Side-chain substitutions in a minibinder for a Flavobacterium response regulator

The binder covered a largely helical surface on a response regulator receiver domain-containing protein from Flavobacterium. On one side lay a helix bearing isoleucines, a tyrosine and lysines; beside it, a strand and a proline-containing loop led into another helix. All structures and binding effects described here were computed, and none was measured in the laboratory.

Target sequence: MKKSVLIIDNDPIYRTISQKIIEKLDLAETIFVEKNGYTAIDFIINVLATKSKLPEIIFLDIEMPVMNGWEFMDEYCKIENTLLTGIEIYIVSSSISQVDKDKAKSYSEIKDFISKPLTIENLKTILG

Starting binder sequence: SLEGMTQEEKIKEVKRMIRENLAILLELMNELKAEVEDEEIKARIKSIFLQIMPKEVRQLMAKL

A model of the two together, with the target as the first chain:
Amino acid sequence: MKKSVLIIDNDPIYRTISQKIIEKLDLAETIFVEKNGYTAIDFIINVLATKSKLPEIIFLDIEMPVMNGWEFMDEYCKIENTLLTGIEIYIVSSSISQVDKDKAKSYSEIKDFISKPLTIENLKTILG
Amino acid sequence: SLEGMTQEEKIKEVKRMIRENLAILLELMNELKAEVEDEEIKARIKSIFLQIMPKEVRQLMAKL
Repeated sequence: MKKSVLIIDNDPIYRTISQKIIEKLDLAETIFVEKNGYTAIDFIINVLATKSKLPEIIFLDIEMPVMNGWEFMDEYCKIENTLLTGIEIYIVSSSISQVDKDKAKSYSEIKDFISKPLTIENLKTILG
Repeated sequence: SLEGMTQEEKIKEVKRMIRENLAILLELMNELKAEVEDEEIKARIKSIFLQIMPKEVRQLMAKL
């Protein structure tokens, strides 16, 4: 079955293109978009509070204003683990540094670290 | 899957699948560029799509 997706990325052009590609290729059941870590955390807390359906896949940008991707992960990890079971987080970064890759591995919630942009093959592998 | 196909048939089928995705992406790129008046933003849209597409497609798009 197709999965629900949350895209967290501060670049409105990339965010729009990513969403449209996923929609056009029919790769997701539902697509949520947020522009930074703060609005993304607020979204997740609201979904939990209203008992709405959580995203199953999160594509998380690192370099964002207000609340960056690492700050998002720190807030995300404060939420009770049992409430977020089964959510897979993929870091999507324009920078490929070993420091960032190693930091991603320190979070058990992060499934993989991928170079931006998400390619057609990335999307089909993760969502297909 | 490609099970039961000759090597030549497998190559043709993979190329067909790539062309189908390419046609969809090119159409979407043109639709998004048409919604925007700013030439700098149009160029940014093209750049992002080129990076999403396979390398062989990127080389062809650079000639257009």

The 64-residue binder met this surface with two helices. Each mutant was made from, and compared with, the best design so far, called the template. Mutations always refer to the binder.

The first mutation, p.Phe49Met, replaced a ring on the binder's second helix that lay against target Ile17 and Ile21. The mutant was predicted to bind worse and could not be placed reliably on the target. Methionine is hydrophobic but flexible, and probably made a poorer partner for these isoleucines than a rigid ring.

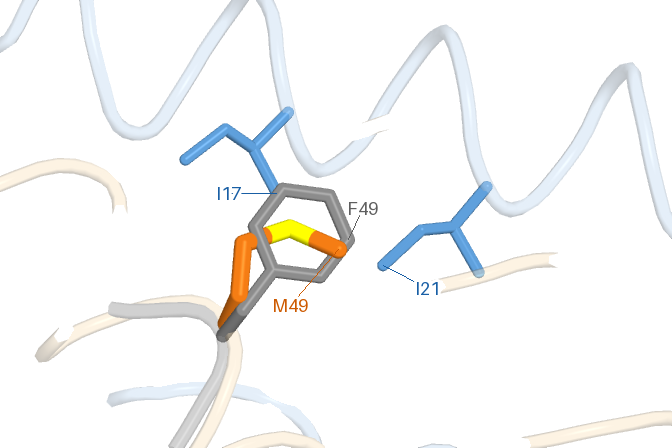
Mutation p.Phe49Met beside target Ile17 and Ile21, with the old side chain in gray, the new one in orange and target residues in blue. These views use one predicted model apiece and draw its polar contacts as dashes; some don't hold up in repeat predictions, and the text doesn't count them.

Nearby, p.Gln51Met changed a polar residue resting on target Pro117. Predicted binding was essentially unchanged, and the template stayed. Methionine touched the same proline, suggesting that the glutamine's amide mattered little.

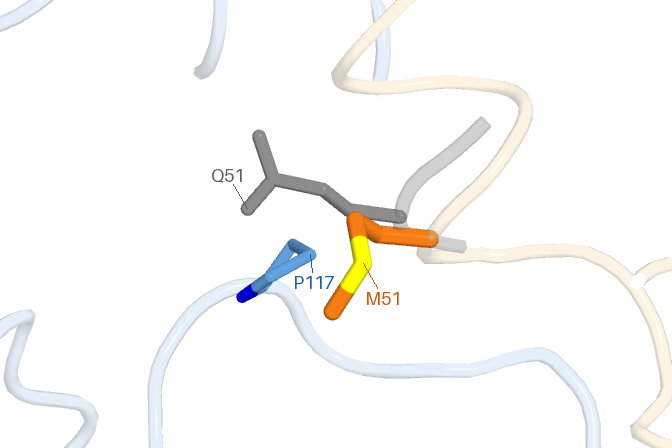
Mutation p.Gln51Met with target Pro117.

On the first helix, p.Leu28Trp enlarged a side chain that contacted target Lys20 and Ile21. By the model, this mutant was far less likely to bind. No dependable arrangement of the complex emerged, perhaps because the double ring was too bulky to fit against the target helix.

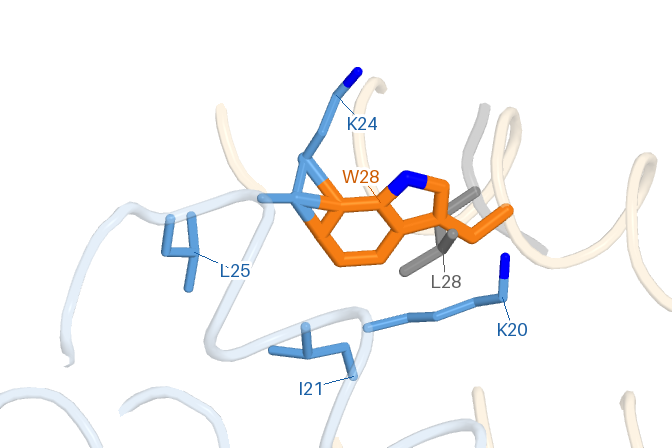
Mutation p.Leu28Trp with target Lys20, Ile21, Lys24 and Leu25.

Binder Ile52, on the second helix, touched target Ile21, Pro117, Thr119 and Ile120 before the mutation p.Ile52Leu. The modelled interface improved greatly, and the mutant became the template. Leucine retained only Pro117 and Thr119. Elsewhere, binder Asn21 reached target Ile120 and binder Glu27 formed a salt bridge with target Lys24, while binder Ile24 and Leu25 lost contacts. Isoleucine branches at its beta carbon, close to the backbone, and removing that branch may have let the helix settle more comfortably.

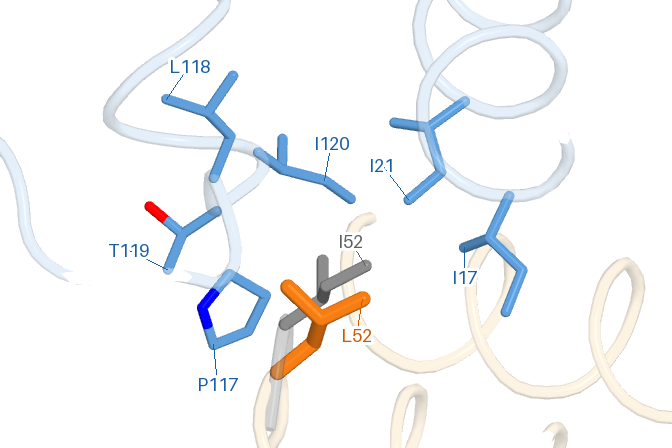
Mutation p.Ile52Leu with target Ile17, Ile21 and Pro117 to Ile120.

In this template, binder Phe49 leaned on target Ile17, and p.Phe49Val shortened it. The mutation was predicted to weaken binding severely, leaving the binder's position uncertain. Valine was presumably too small to fill the space vacated by the ring.

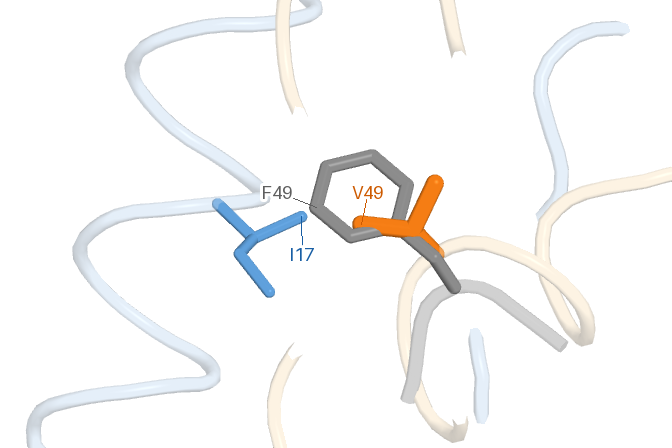
Mutation p.Phe49Val with target Ile17.

The mutation p.Asn21Asp put a negative charge on the first helix, where asparagine touched target Ile120 and hydrogen-bonded to target Glu121 and Lys124. It was expected to help and was carried forward. Aspartate kept the Ile120 contact and formed a salt bridge with Lys124, a likely source of the gain, since it added charge pairing with little change in shape. Binder Arg19 also paired with target Glu121, although the bridge from binder Glu27 to target Lys24 disappeared.

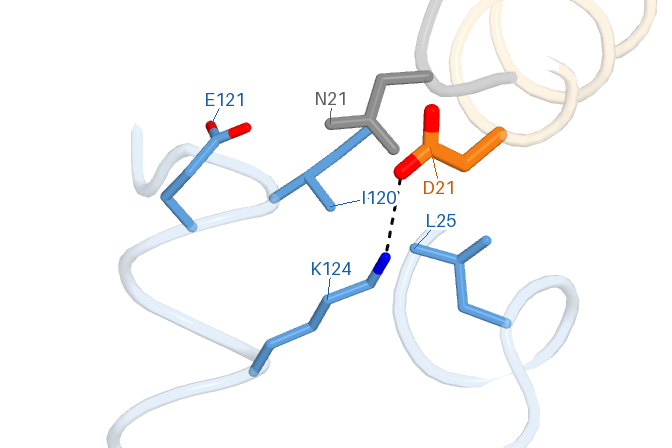
Mutation p.Asn21Asp with target Leu25, Ile120, Glu121 and Lys124.

Next, p.Ile48Phe introduced a ring on the second helix, where isoleucine met target Tyr14 and Ile17. The modelled interface deteriorated. Phenylalanine reached the same partners, but binder Ile41 parted from target Ile13, so the extra bulk may have lifted that end of the helix.

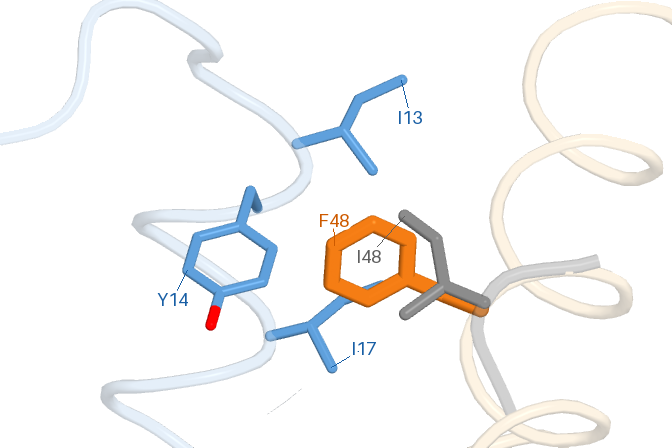
Mutation p.Ile48Phe with target Ile13, Tyr14 and Ile17.

Binder Leu25, on the first helix, nestled among target Ile21, Leu25 and Ile120. The mutant p.Leu25Asn was predicted to bind far worse. Asparagine held only Ile120, and binder Ile45 and Phe49 lost contact with target Ile17 and Ile21, respectively. A polar amide probably suited this oily cluster poorly, since burial would strip away its water without supplying hydrogen bonds.

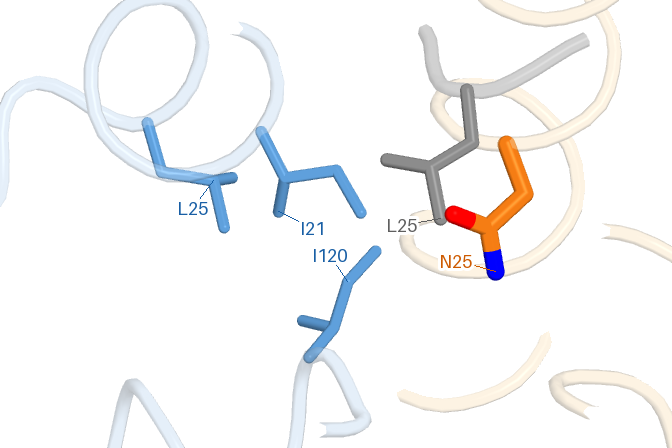
Mutation p.Leu25Asn with target Ile21, Leu25 and Ile120.

On the same helix, p.Leu22Met altered a residue that only grazed target Ile120. This mutant was much less likely to bind, by the model. Methionine did settle against Ile120, but binder Asp21 lost that contact and binder Leu28 left target Lys24. The new side chain may have displaced its neighbours, though the contacts did not explain so large a loss.

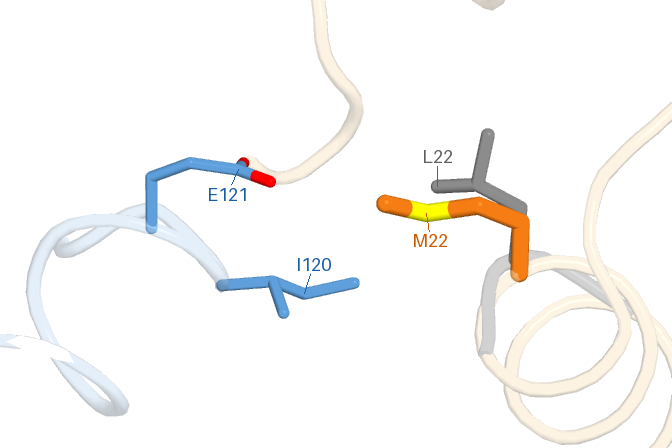
Mutation p.Leu22Met with target Ile120 and Glu121.

With p.Phe49His, a more polar ring replaced the binder phenylalanine, which now touched target Ile17 and Ile21. The change was expected to hurt badly, and the complex could not be modelled with confidence. Together with the methionine and valine mutants, this suggested a need for a side chain at once large, rigid and nonpolar.

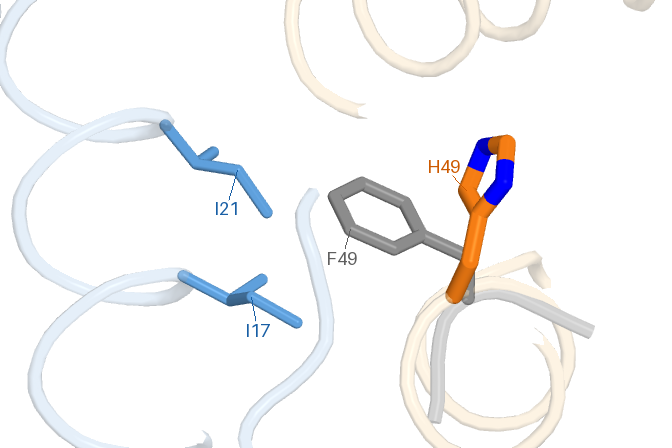
Mutation p.Phe49His with target Ile17 and Ile21.

The mutation p.Pro54Ala fell within the second helix, at a residue with no consistent target contact. It was predicted to strengthen binding greatly and joined the template. Alanine made no lasting contact either. However, binder Ile24 reached target Ile120, binder Leu32 met target Lys20 and the bridge from binder Glu27 to target Lys24 returned, while a few contacts, including the bridge from binder Arg19, were lost. Proline lacks the backbone hydrogen that a helix needs for regular bonding, so alanine probably acted indirectly by steadying the helix.

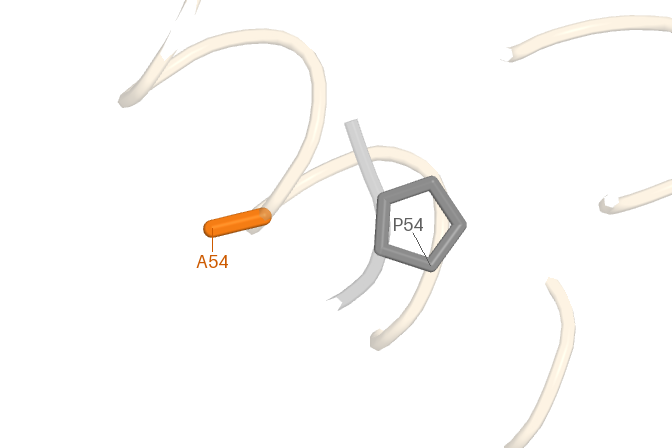
Mutation p.Pro54Ala, with no target residue near enough to be drawn.

Binder Leu52 lay on target Pro117 and Thr119 when p.Leu52Met was tried. The mutant was predicted to bind about equally well, and leucine was retained. Methionine added target Ile21, while binder Glu56 and Gln59 lost packing against target Thr119 and Glu121, respectively. These changes may have offset each other.

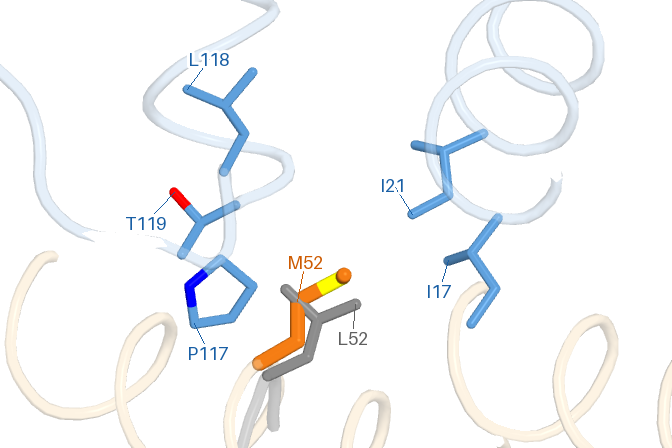
Mutation p.Leu52Met with target Ile17, Ile21 and Pro117 to Thr119.

Further along, p.Glu56Phe replaced a glutamate that touched target Thr119 and Ile120 and hydrogen-bonded to the backbone of Ile120 and Glu121, despite lying near the like charge of Glu121. The model rated this mutant less likely to bind. Phenylalanine kept only Thr119, and binder Gln59 lost its packing against target Glu121. The backbone hydrogen bonds were apparently worth more than relief from the repulsion.

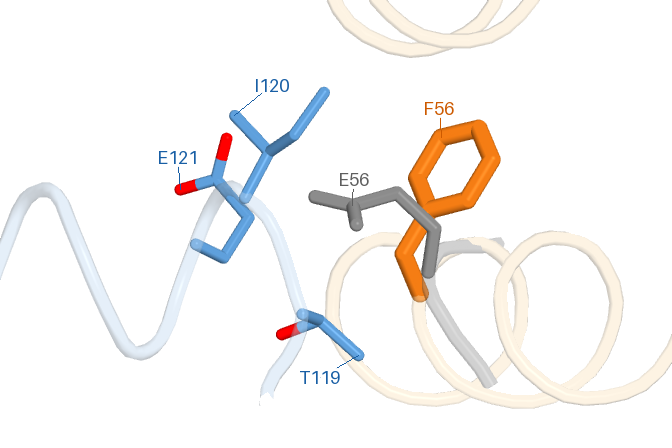
Mutation p.Glu56Phe with target Thr119, Ile120 and Glu121.

The mutation p.Leu52Tyr placed a ring where binder leucine met target Pro117 and Thr119. The modelled interface neither improved nor deteriorated appreciably, so the template stood. Tyrosine additionally reached target Tyr14, Ile17 and Ile21, but binder Ile48 lost Ile17 and binder Leu25 lost Ile21. The ring seemed partly to take over its neighbours' contacts. Like leucine and methionine, it lacked isoleucine's beta branch.

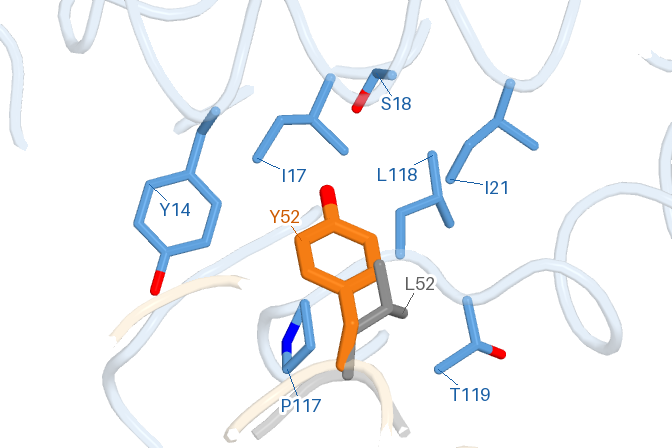
Mutation p.Leu52Tyr with target Tyr14, Ile17, Ile21, Pro117 and Thr119.

Binder Leu28, by now against target Lys20, Ile21 and Lys24, was changed by p.Leu28Phe. The expected effect was negligible, and the mutation was not kept. Phenylalanine had the same partners; binder Glu31 gained a salt bridge to target Lys20 as binder Glu27 lost its bridge to Lys24. There appeared to be room for a single ring, although tryptophan had fared badly in the starting design.

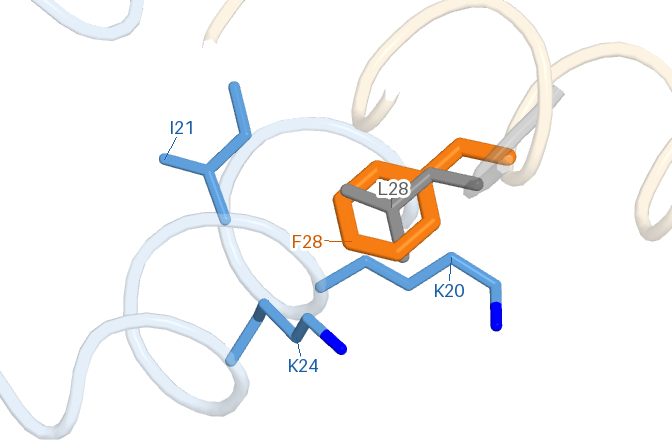
Mutation p.Leu28Phe with target Lys20, Ile21 and Lys24.

Early in the second helix, p.Ile41Leu reshaped a residue that just brushed target Ile13. Predicted binding stayed about the same, as did the template. Leucine and binder Ile45 both came to rest on Ile13, and binder Glu35 paired with target Lys20. These added contacts, perhaps because they were peripheral, brought no clear benefit.

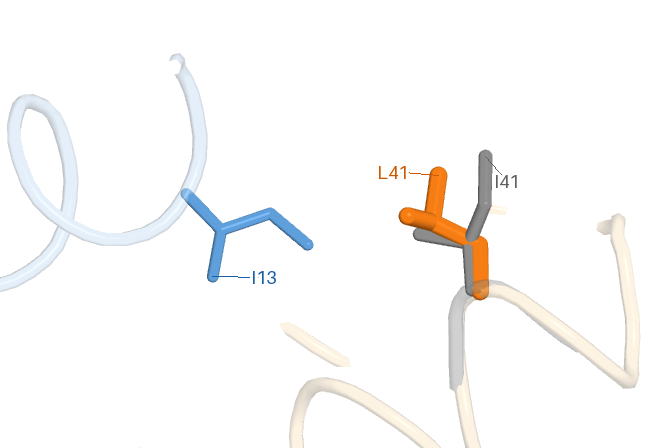
Mutation p.Ile41Leu with target Ile13.

The best design was therefore p.Asn21Asp + p.Ile52Leu + p.Pro54Ala. It was predicted to bind far better than the starting design, and its interface was modelled with confidence.

Final binder sequence: SLEGMTQEEKIKEVKRMIREDLAILLELMNELKAEVEDEEIKARIKSIFLQLMAKEVRQLMAKL

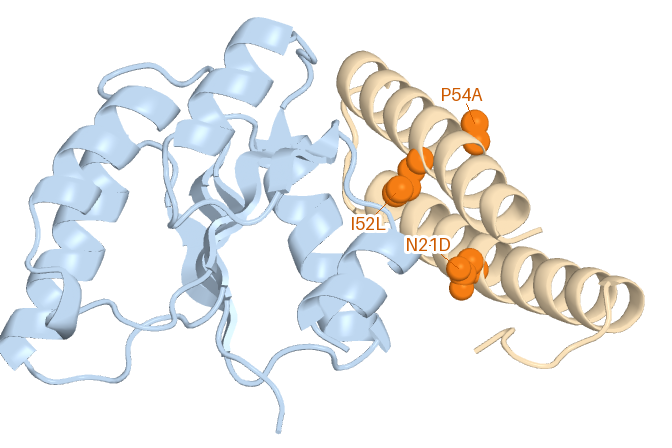
The final complex, with the target in pale blue, the binder in pale orange and the side chains that differ from the start as orange spheres.

For this target, the predictions favored nonpolar side chains over the patch formed by target Ile13, Tyr14, Ile17, Ile21 and Ile120: leucine at binder position 25, leucine or phenylalanine at 28, isoleucine at 48 and phenylalanine at 49. Against target Pro117 and Thr119, binder position 52 did best without a beta branch, with leucine, methionine and tyrosine performing alike. Around the patch, the predictions favored binder Asp21 opposite target Lys124 and binder Glu56 against the backbone of target Ile120 and Glu121. Salt bridges from binder Glu27, Arg44 and Lys63 to target Lys24, Asp11 and Glu121, respectively, and hydrogen bonds from binder Lys55 and Gln59 completed the modelled rim, but were not tested by mutation.

The predictions disfavored smaller or more polar residues at binder position 49, asparagine at 25, excess bulk at 28 or 48, methionine at 22, loss of hydrogen bonding at 56 and proline within the helix at 54. Extra contacts alone did not reliably improve predicted binding; a well-matched charge and helix-friendly side chains appeared to matter more.